# Fitting a minibinder to a GyrI-like domain

The surface this binder covers spans two helices, several strands and the adjoining loops of a GyrI-like domain-containing protein from Alphaproteobacteria. It mixes aromatic and aliphatic side chains with acidic ones.

Target sequence: MRRVGRPTFATGNDFVKYDIKVQEHAARPALVIKGKIKIEQAGDAIGGNIGAVGGYLEKAGVPPAGAPFTRTYQFADGVLDCESGFPLAQPVKSQGKFVATELPKATVATTVHVGDQASSEKAYEALHAWMAANGKQPAGAPWEVYVADDRMEIYFPIR

Starting sequence of the 91-residue minibinder: DDDVSELKRLIRIIIRMLKDPKKEKKKNNDDDDDDDDDYDEVLRRLKILERRPSSMSKESLIRALIRLGARAPSPEMRRAILILIIQVMMQ

This is the structural model for those sequences.
Amino acid sequence: MRRVGRPTFATGNDFVKYDIKVQEHAARPALVIKGKIKIEQAGDAIGGNIGAVGGYLEKAGVPPAGAPFTRTYQFADGVLDCESGFPLAQPVKSQGKFVATELPKATVATTVHVGDQASSEKAYEALHAWMAANGKQPAGAPWEVYVADDRMEIYFPIR
Amino acid sequence: DDDVSELKRLIRIIIRMLKDPKKEKKKNNDDDDDDDDDYDEVLRRLKILERRPSSMSKESLIRALIRLGARAPSPEMRRAILILIIQVMMQ
Repeated sequence: MRRVGRPTFATGNDFVKYDIKVQEHAARPALVIKGKIKIEQAGDAIGGNIGAVGGYLEKAGVPPAGAPFTRTYQFADGVLDCESGFPLAQPVKSQGKFVATELPKATVATTVHVGDQASSEKAYEALHAWMAANGKQPAGAPWEVYVADDRMEIYFPIR
Repeated sequence: DDDVSELKRLIRIIIRMLKDPKKEKKKNNDDDDDDDDDYDEVLRRLKILERRPSSMSKESLIRALIRLGARAPSPEMRRAILILIIQVMMQ
């Protein structure tokens, strides 16, 4: 039936792995809410911030240019420093808590995580291992694009 | 040195979150699935990491945190550990 398979799928070298791609990411305008969020509230707060940015853009008549994202800058003293919102086709002005920003022009390592968003640590392990194997270093804060409830794209600047 | 001190602070913060009385309340509200063993194991491993982070390579620390995240007793703790992995990668 639906739960027929064990996750022992073998593809190529008989293990499951993330497909890591390198892209040249162009700078993209975005509108976000910046958060200093207690980690135990992060899921609710990020979702709420995305909803608020989406509602603001709808009222302003500005369609998003892609799926919502969160960019994580740091985590200190139990507080997550991040921003969440939507990419745009053209820049807008900041207003109140809605901050105009830009996803960076950068070389990025990218991958797709399928499953629960909170369980993406293996995707980051794969990105780290790929960077080590290819002589690459992180070059900026990563961001995660929520393309579906169970599908997330990860973008990690590299150099 | 500063990087090792930062890692110790981050690990200590997560240990404090595991001991938070609000966490005990959430645990009582959530559907319990024998995660007391997982909770204690995550806590025990984090305490070991806190004591010995200066001798641990970045790669070993990331690998340990991944194992801890996979066993985290709550989605909030798993997210906290994931964010710590990202922070370690960035250092």

Every verdict on binding comes from a computed assessment of the interface, and the structures too are predicted, not measured. Each mutant is built on the incumbent, the best design so far, and compared with it. Swaps are always in the binder.

## Helices 3 and 4 of the binder

Is I66→R + M90→L a predicted improvement over the starting design? No, it is a large step backward. In binder helix 3, I66 lies against the target's E121 and E125, while M90 in helix 4 rests on the target's A141 and F156. Arginine might seem a natural partner for glutamates, and leucine a mild substitute for methionine, yet the mutant cannot be placed reliably on the target. Either swap could be responsible.

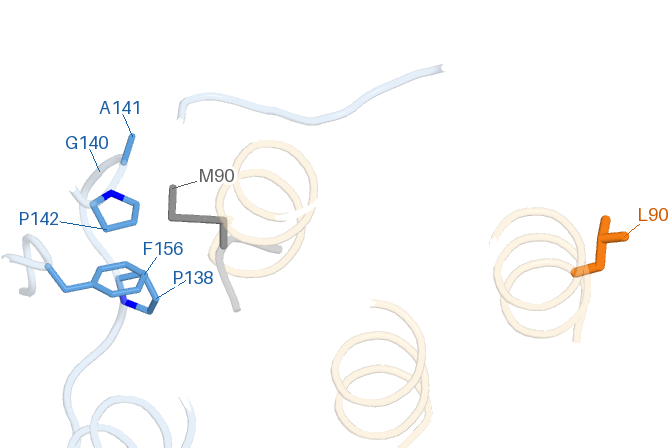
M90→L, laid onto the earlier design's pose near target A141, P142 and F156, with the old side chain gray, the new one orange and target residues blue. The close-ups each come from a single predicted structure, whose polar contacts are dashed; the description keeps to bonds found in a majority of the models.

Would ordering Q87→E give a better binder? No, a worse one is predicted. Q87, in binder helix 4, hydrogen-bonds to the backbone of target F75 and also packs against that residue. Glutamate keeps the bond but loses the packing. A plausible reason for the decline is that a charge is costlier than a neutral amide to shield from water beside an aromatic ring.

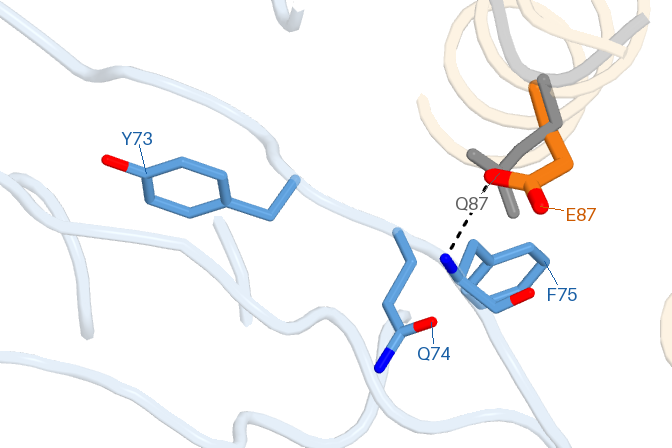
Q87→E beside target Y73, Q74 and F75.

What is I62→S likely to do to binding? It is predicted to diminish it greatly. I62 extends from binder helix 3 onto target H128, and with serine there the model finds no dependable binding pose. This lone swap suggests that the histidine needs a sizeable nonpolar partner, which a small hydroxyl side chain cannot supply.

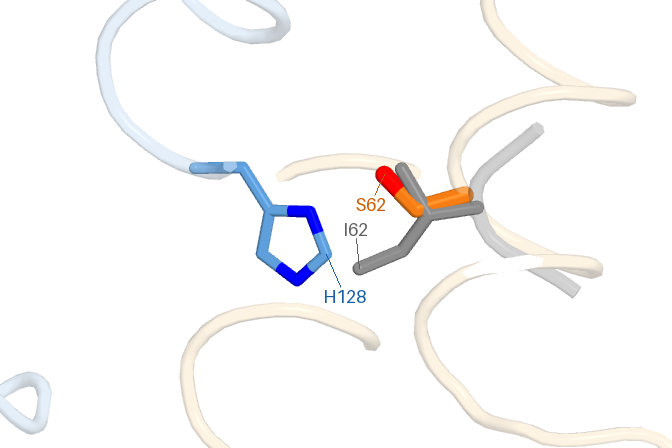
I62→S next to target H128.

Should we anticipate that L82→F + M90→N binds less well than the incumbent? Yes, much weaker binding is expected. Both swaps are in binder helix 4, where L82 meets target E121 and Y124, and M90 meets target A141 and F156. The mutant's position on the target becomes uncertain. Phenylalanine may crowd the first site, or asparagine may be too short and polar for the second.

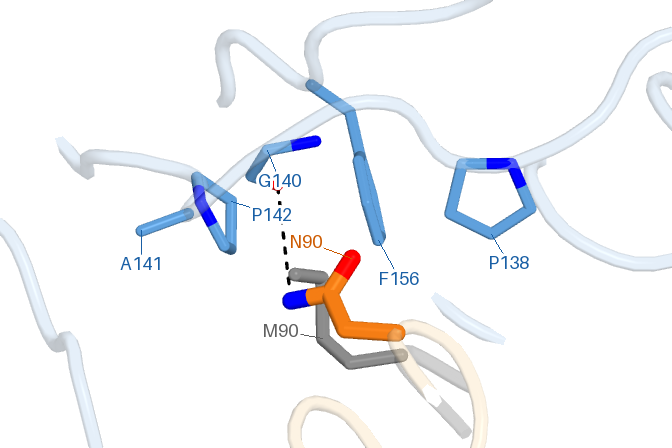
M90→N near target A141, P142 and F156.

Is predicted binding lower or higher after A80→W + M89→W? Far lower. In binder helix 4, the small A80 sits against target I39, and M89 fits among target Y124, H128 and F156. With tryptophan at both positions, no trustworthy pose emerges. The rigid rings probably need more room than at least one of these sites offers.

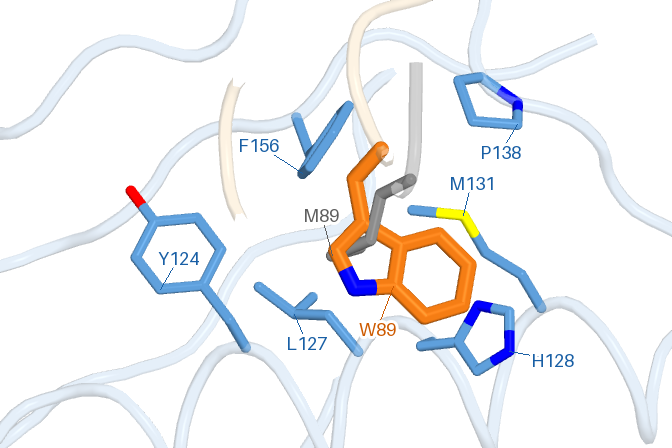
M89→W, laid onto the earlier design's pose among target Y124, L127, H128 and F156.

How does M17→L + I66→M affect the computed favourability of binding? It goes down. In binder helix 1, leucine preserves the contact of M17 with target I39, and binder I14 gains one with target F75. In helix 3, methionine still reaches target E125 but lets go of E121. That loss may matter, although the two swaps are not tested separately.

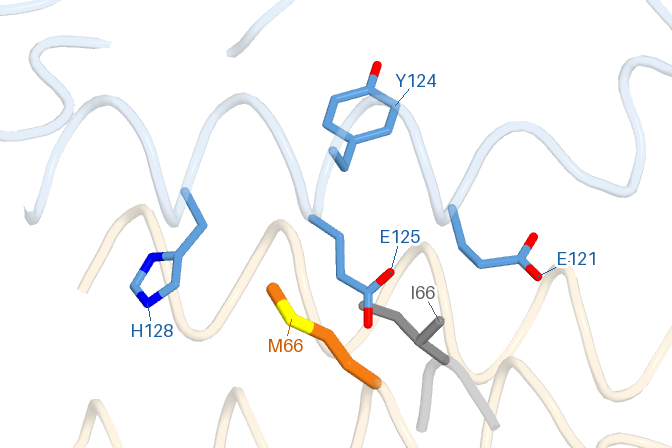
I66→M near target E121, Y124, E125 and H128.

Is M90→W a predicted improvement over the incumbent? No, it is a step backward. The methionine's fit against target A141 and F156 gives way to an uncertain pose. Here the swap stands alone, and since tryptophan is also hydrophobic, the site seems to care about shape as well. Methionine's slim, flexible chain may simply settle in more easily.

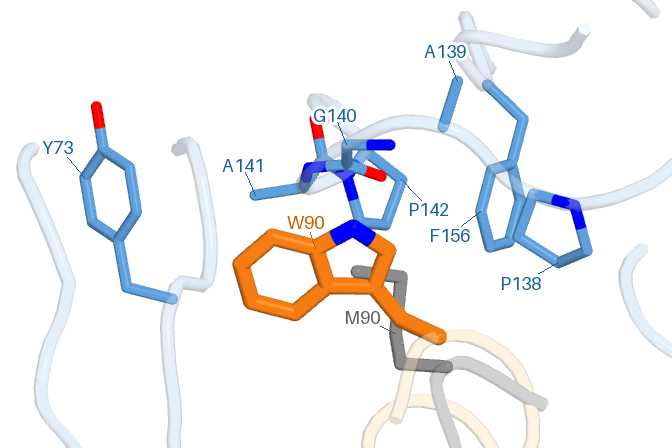
M90→W near target Y73, A141, P142 and F156.

## The target's F75 strand and D77 loop

Would ordering R9→V + I13→M give a better binder? No, the prediction is an equivalent one, so the incumbent stays. In binder helix 1, R9 forms a salt bridge with target D77, which valine only grazes. Methionine retains the packing of I13 on D77 and extends to target G78. Either the salt bridge is worth little or the added packing makes up for it.

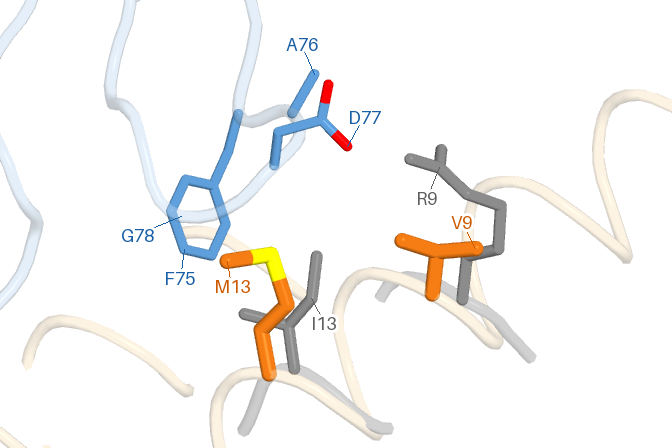
R9→V + I13→M beside target F75, A76, D77 and G78.

What is I83→L + L84→M likely to do to binding? It is predicted to enhance it, and this mutant becomes the incumbent. In binder helix 4, I83 touches target I39, F75 and L80, and leucine keeps the latter two. L84 has no lasting contact, whereas methionine reaches F75. Elsewhere, binder L10 picks up target A76, and binder Q87 stops packing on F75. A better nonpolar fit around the F75 ring is a reasonable explanation, with the credit belonging to the pair.

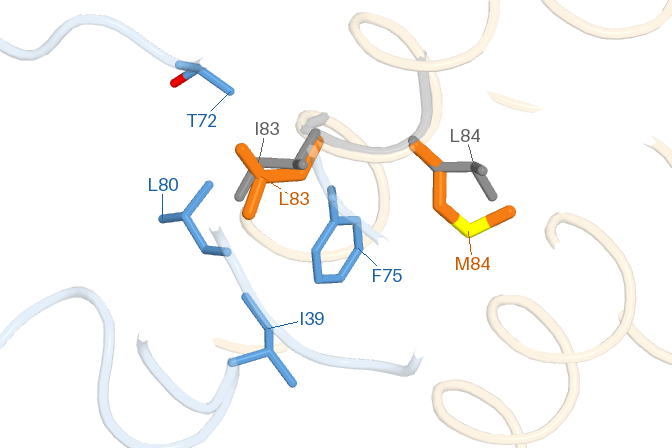
I83→L + L84→M among target I39, T72, F75 and L80.

Should we anticipate that L83→A + Q87→M binds less well than the new incumbent? No, comparable binding is expected, and neither swap is kept. Alanine still touches target F75 but no longer reaches L80. Methionine gives up the hydrogen bond from Q87 to the F75 backbone and packs against target Q74 and F75 instead. That bond is apparently replaceable in this combination, perhaps because the new packing offsets the losses.

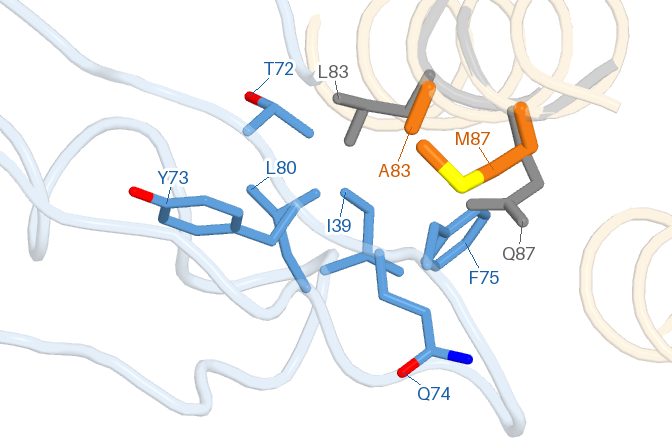
L83→A + Q87→M near target Q74, F75 and L80.

Is predicted binding lower or higher after L10→Q + R63→K? Higher, and both swaps are carried forward. L10, in binder helix 1, packs on target F75 and A76. Glutamine stays against A76 and hydrogen-bonds to the F75 backbone. In helix 3, R63 makes no persistent contact, and lysine only brushes target E125. Binder M17 also takes over from I13 in touching target G78. An amide suits exposed backbone at the end of a strand, making Q10 the likelier contributor, though it is not tested alone.

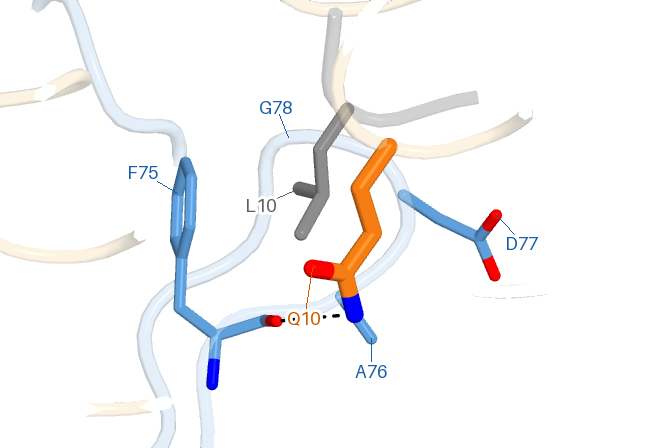
L10→Q beside target F75, A76, D77 and G78.

## Around the target's helices

How does K26→L + I66→V affect the computed favourability of binding? It is essentially unaffected, and the incumbent stands. Position 26, in binder helix 1, stays clear of the target with either side chain. At 66, valine touches target E121, K122 and E125 just as isoleucine does. A compact, branched side chain seems sufficient here, presumably resting on the carbon portions of those charged residues.

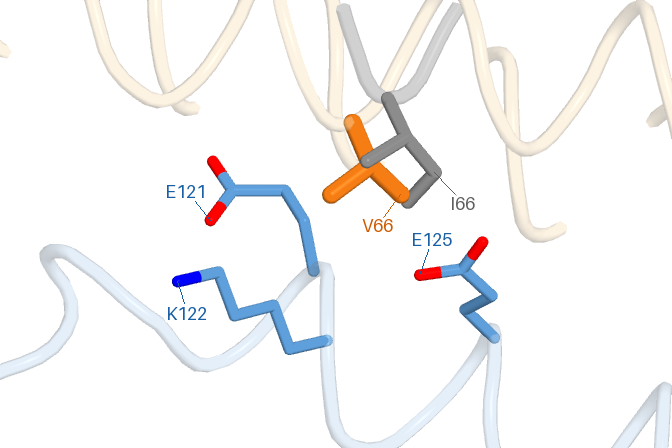
I66→V against target E121, K122 and E125.

Is R9→K + G69→R a predicted improvement over the incumbent? No, it is a step backward. Lysine preserves the salt bridge to target D77. G69, in binder helix 3, hardly reaches target E121, while arginine packs on it, forms a salt bridge with it, and both touches target A118 and hydrogen-bonds to its backbone. These contacts look favourable and do not explain the result.

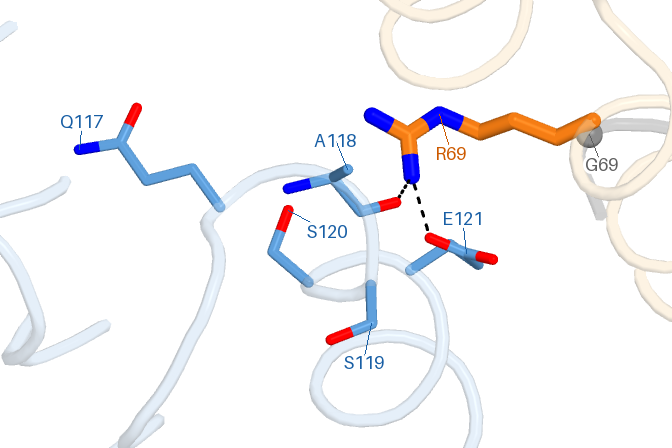
G69→R near target A118, S119 and E121.

Would ordering E59→T + E76→K give a better binder? No, an equivalent one is predicted, and the swaps are dropped. In binder helix 3, threonine turns a glancing contact with target H128 into a hydrogen bond. In helix 4, E76 skims target I39 and E40, whereas lysine packs on E40. However, binder K58 loses target H128, binder I66 loses target E121, and binder M90 trades target F156 for Y73. The gains and losses may cancel.

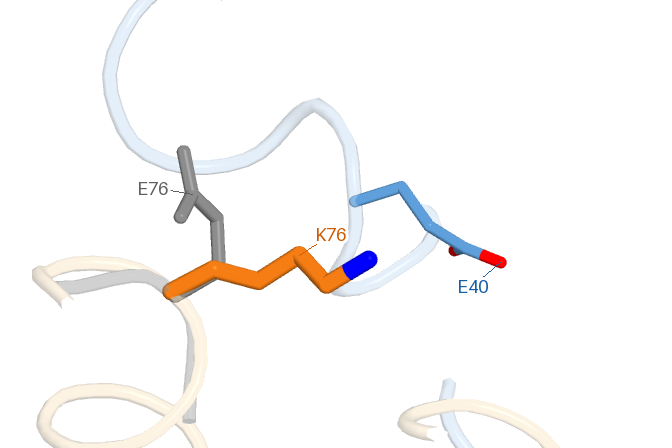
E76→K beside target E40.

What is P21→N likely to do to binding? It is predicted to enhance it, so the mutant becomes the incumbent. P21, in binder helix 1, has no sustained contact with the target, but asparagine packs against target E40. This swap earns the credit alone. A polar side chain suits an acidic neighbour, and removing proline's backbone constraint may also help the helix settle against the target.

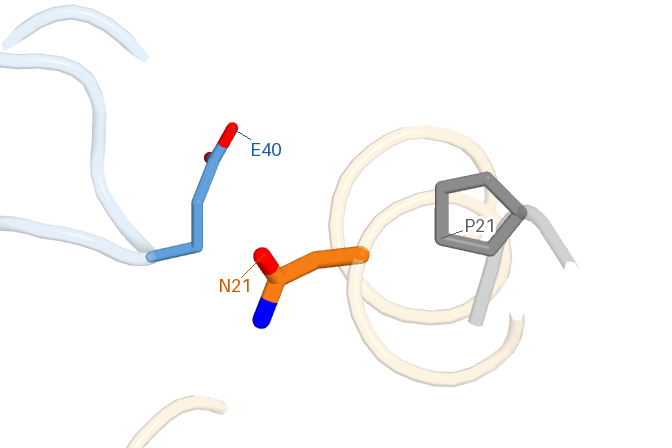
P21→N beside target E40, with the old binder laid onto the new pose.

## The whole interface

The best design overall carries L10→Q + P21→N + R63→K + I83→L + L84→M. It is predicted to bind far better than the starting design, and its interface is modelled with confidence.

Final sequence: DDDVSELKRQIRIIIRMLKDNKKEKKKNNDDDDDDDDDYDEVLRRLKILERRPSSMSKESLIKALIRLGARAPSPEMRRAILLMIIQVMMQ

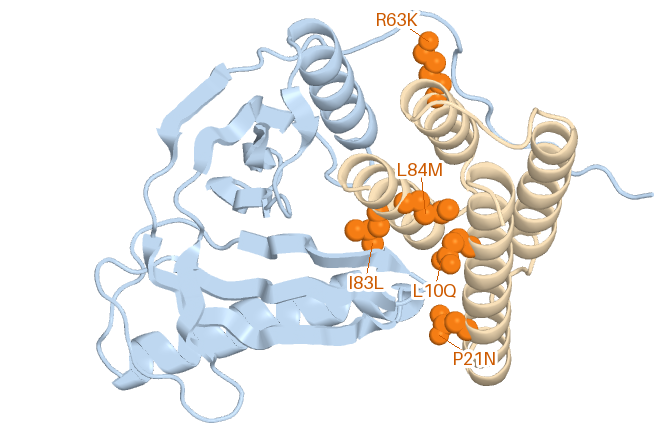
The final complex, with the target pale blue, the binder pale orange and side chains that differ from the start as orange spheres.

The predictions favor a nonpolar core built mainly from binder helix 4. A80, L83 and M84 gather around target F75, L82 and I86 cover target Y124, and the flexible M89 and M90 reach target F156. From binder helix 3, position 62 needs nonpolar bulk against target H128, while a branched isoleucine or valine at 66 suits the target's E121, K122 and E125.

Around that core, the predictions favor neutral amides. Binder Q87 bonds to the backbone of target F75, Q10 bonds to both the backbone and side chain of target D77 in the final model, and N21 meets target E40.

The single swaps argue against serine at binder position 62, glutamate at 87 and tryptophan at 90. The paired swaps counsel caution with large aromatics at 80, 82 and 89, with long side chains at 66, and with other replacements for M90. Although the target offers several acidic residues, none of the mutants that adds positive charge beside them improves predicted binding.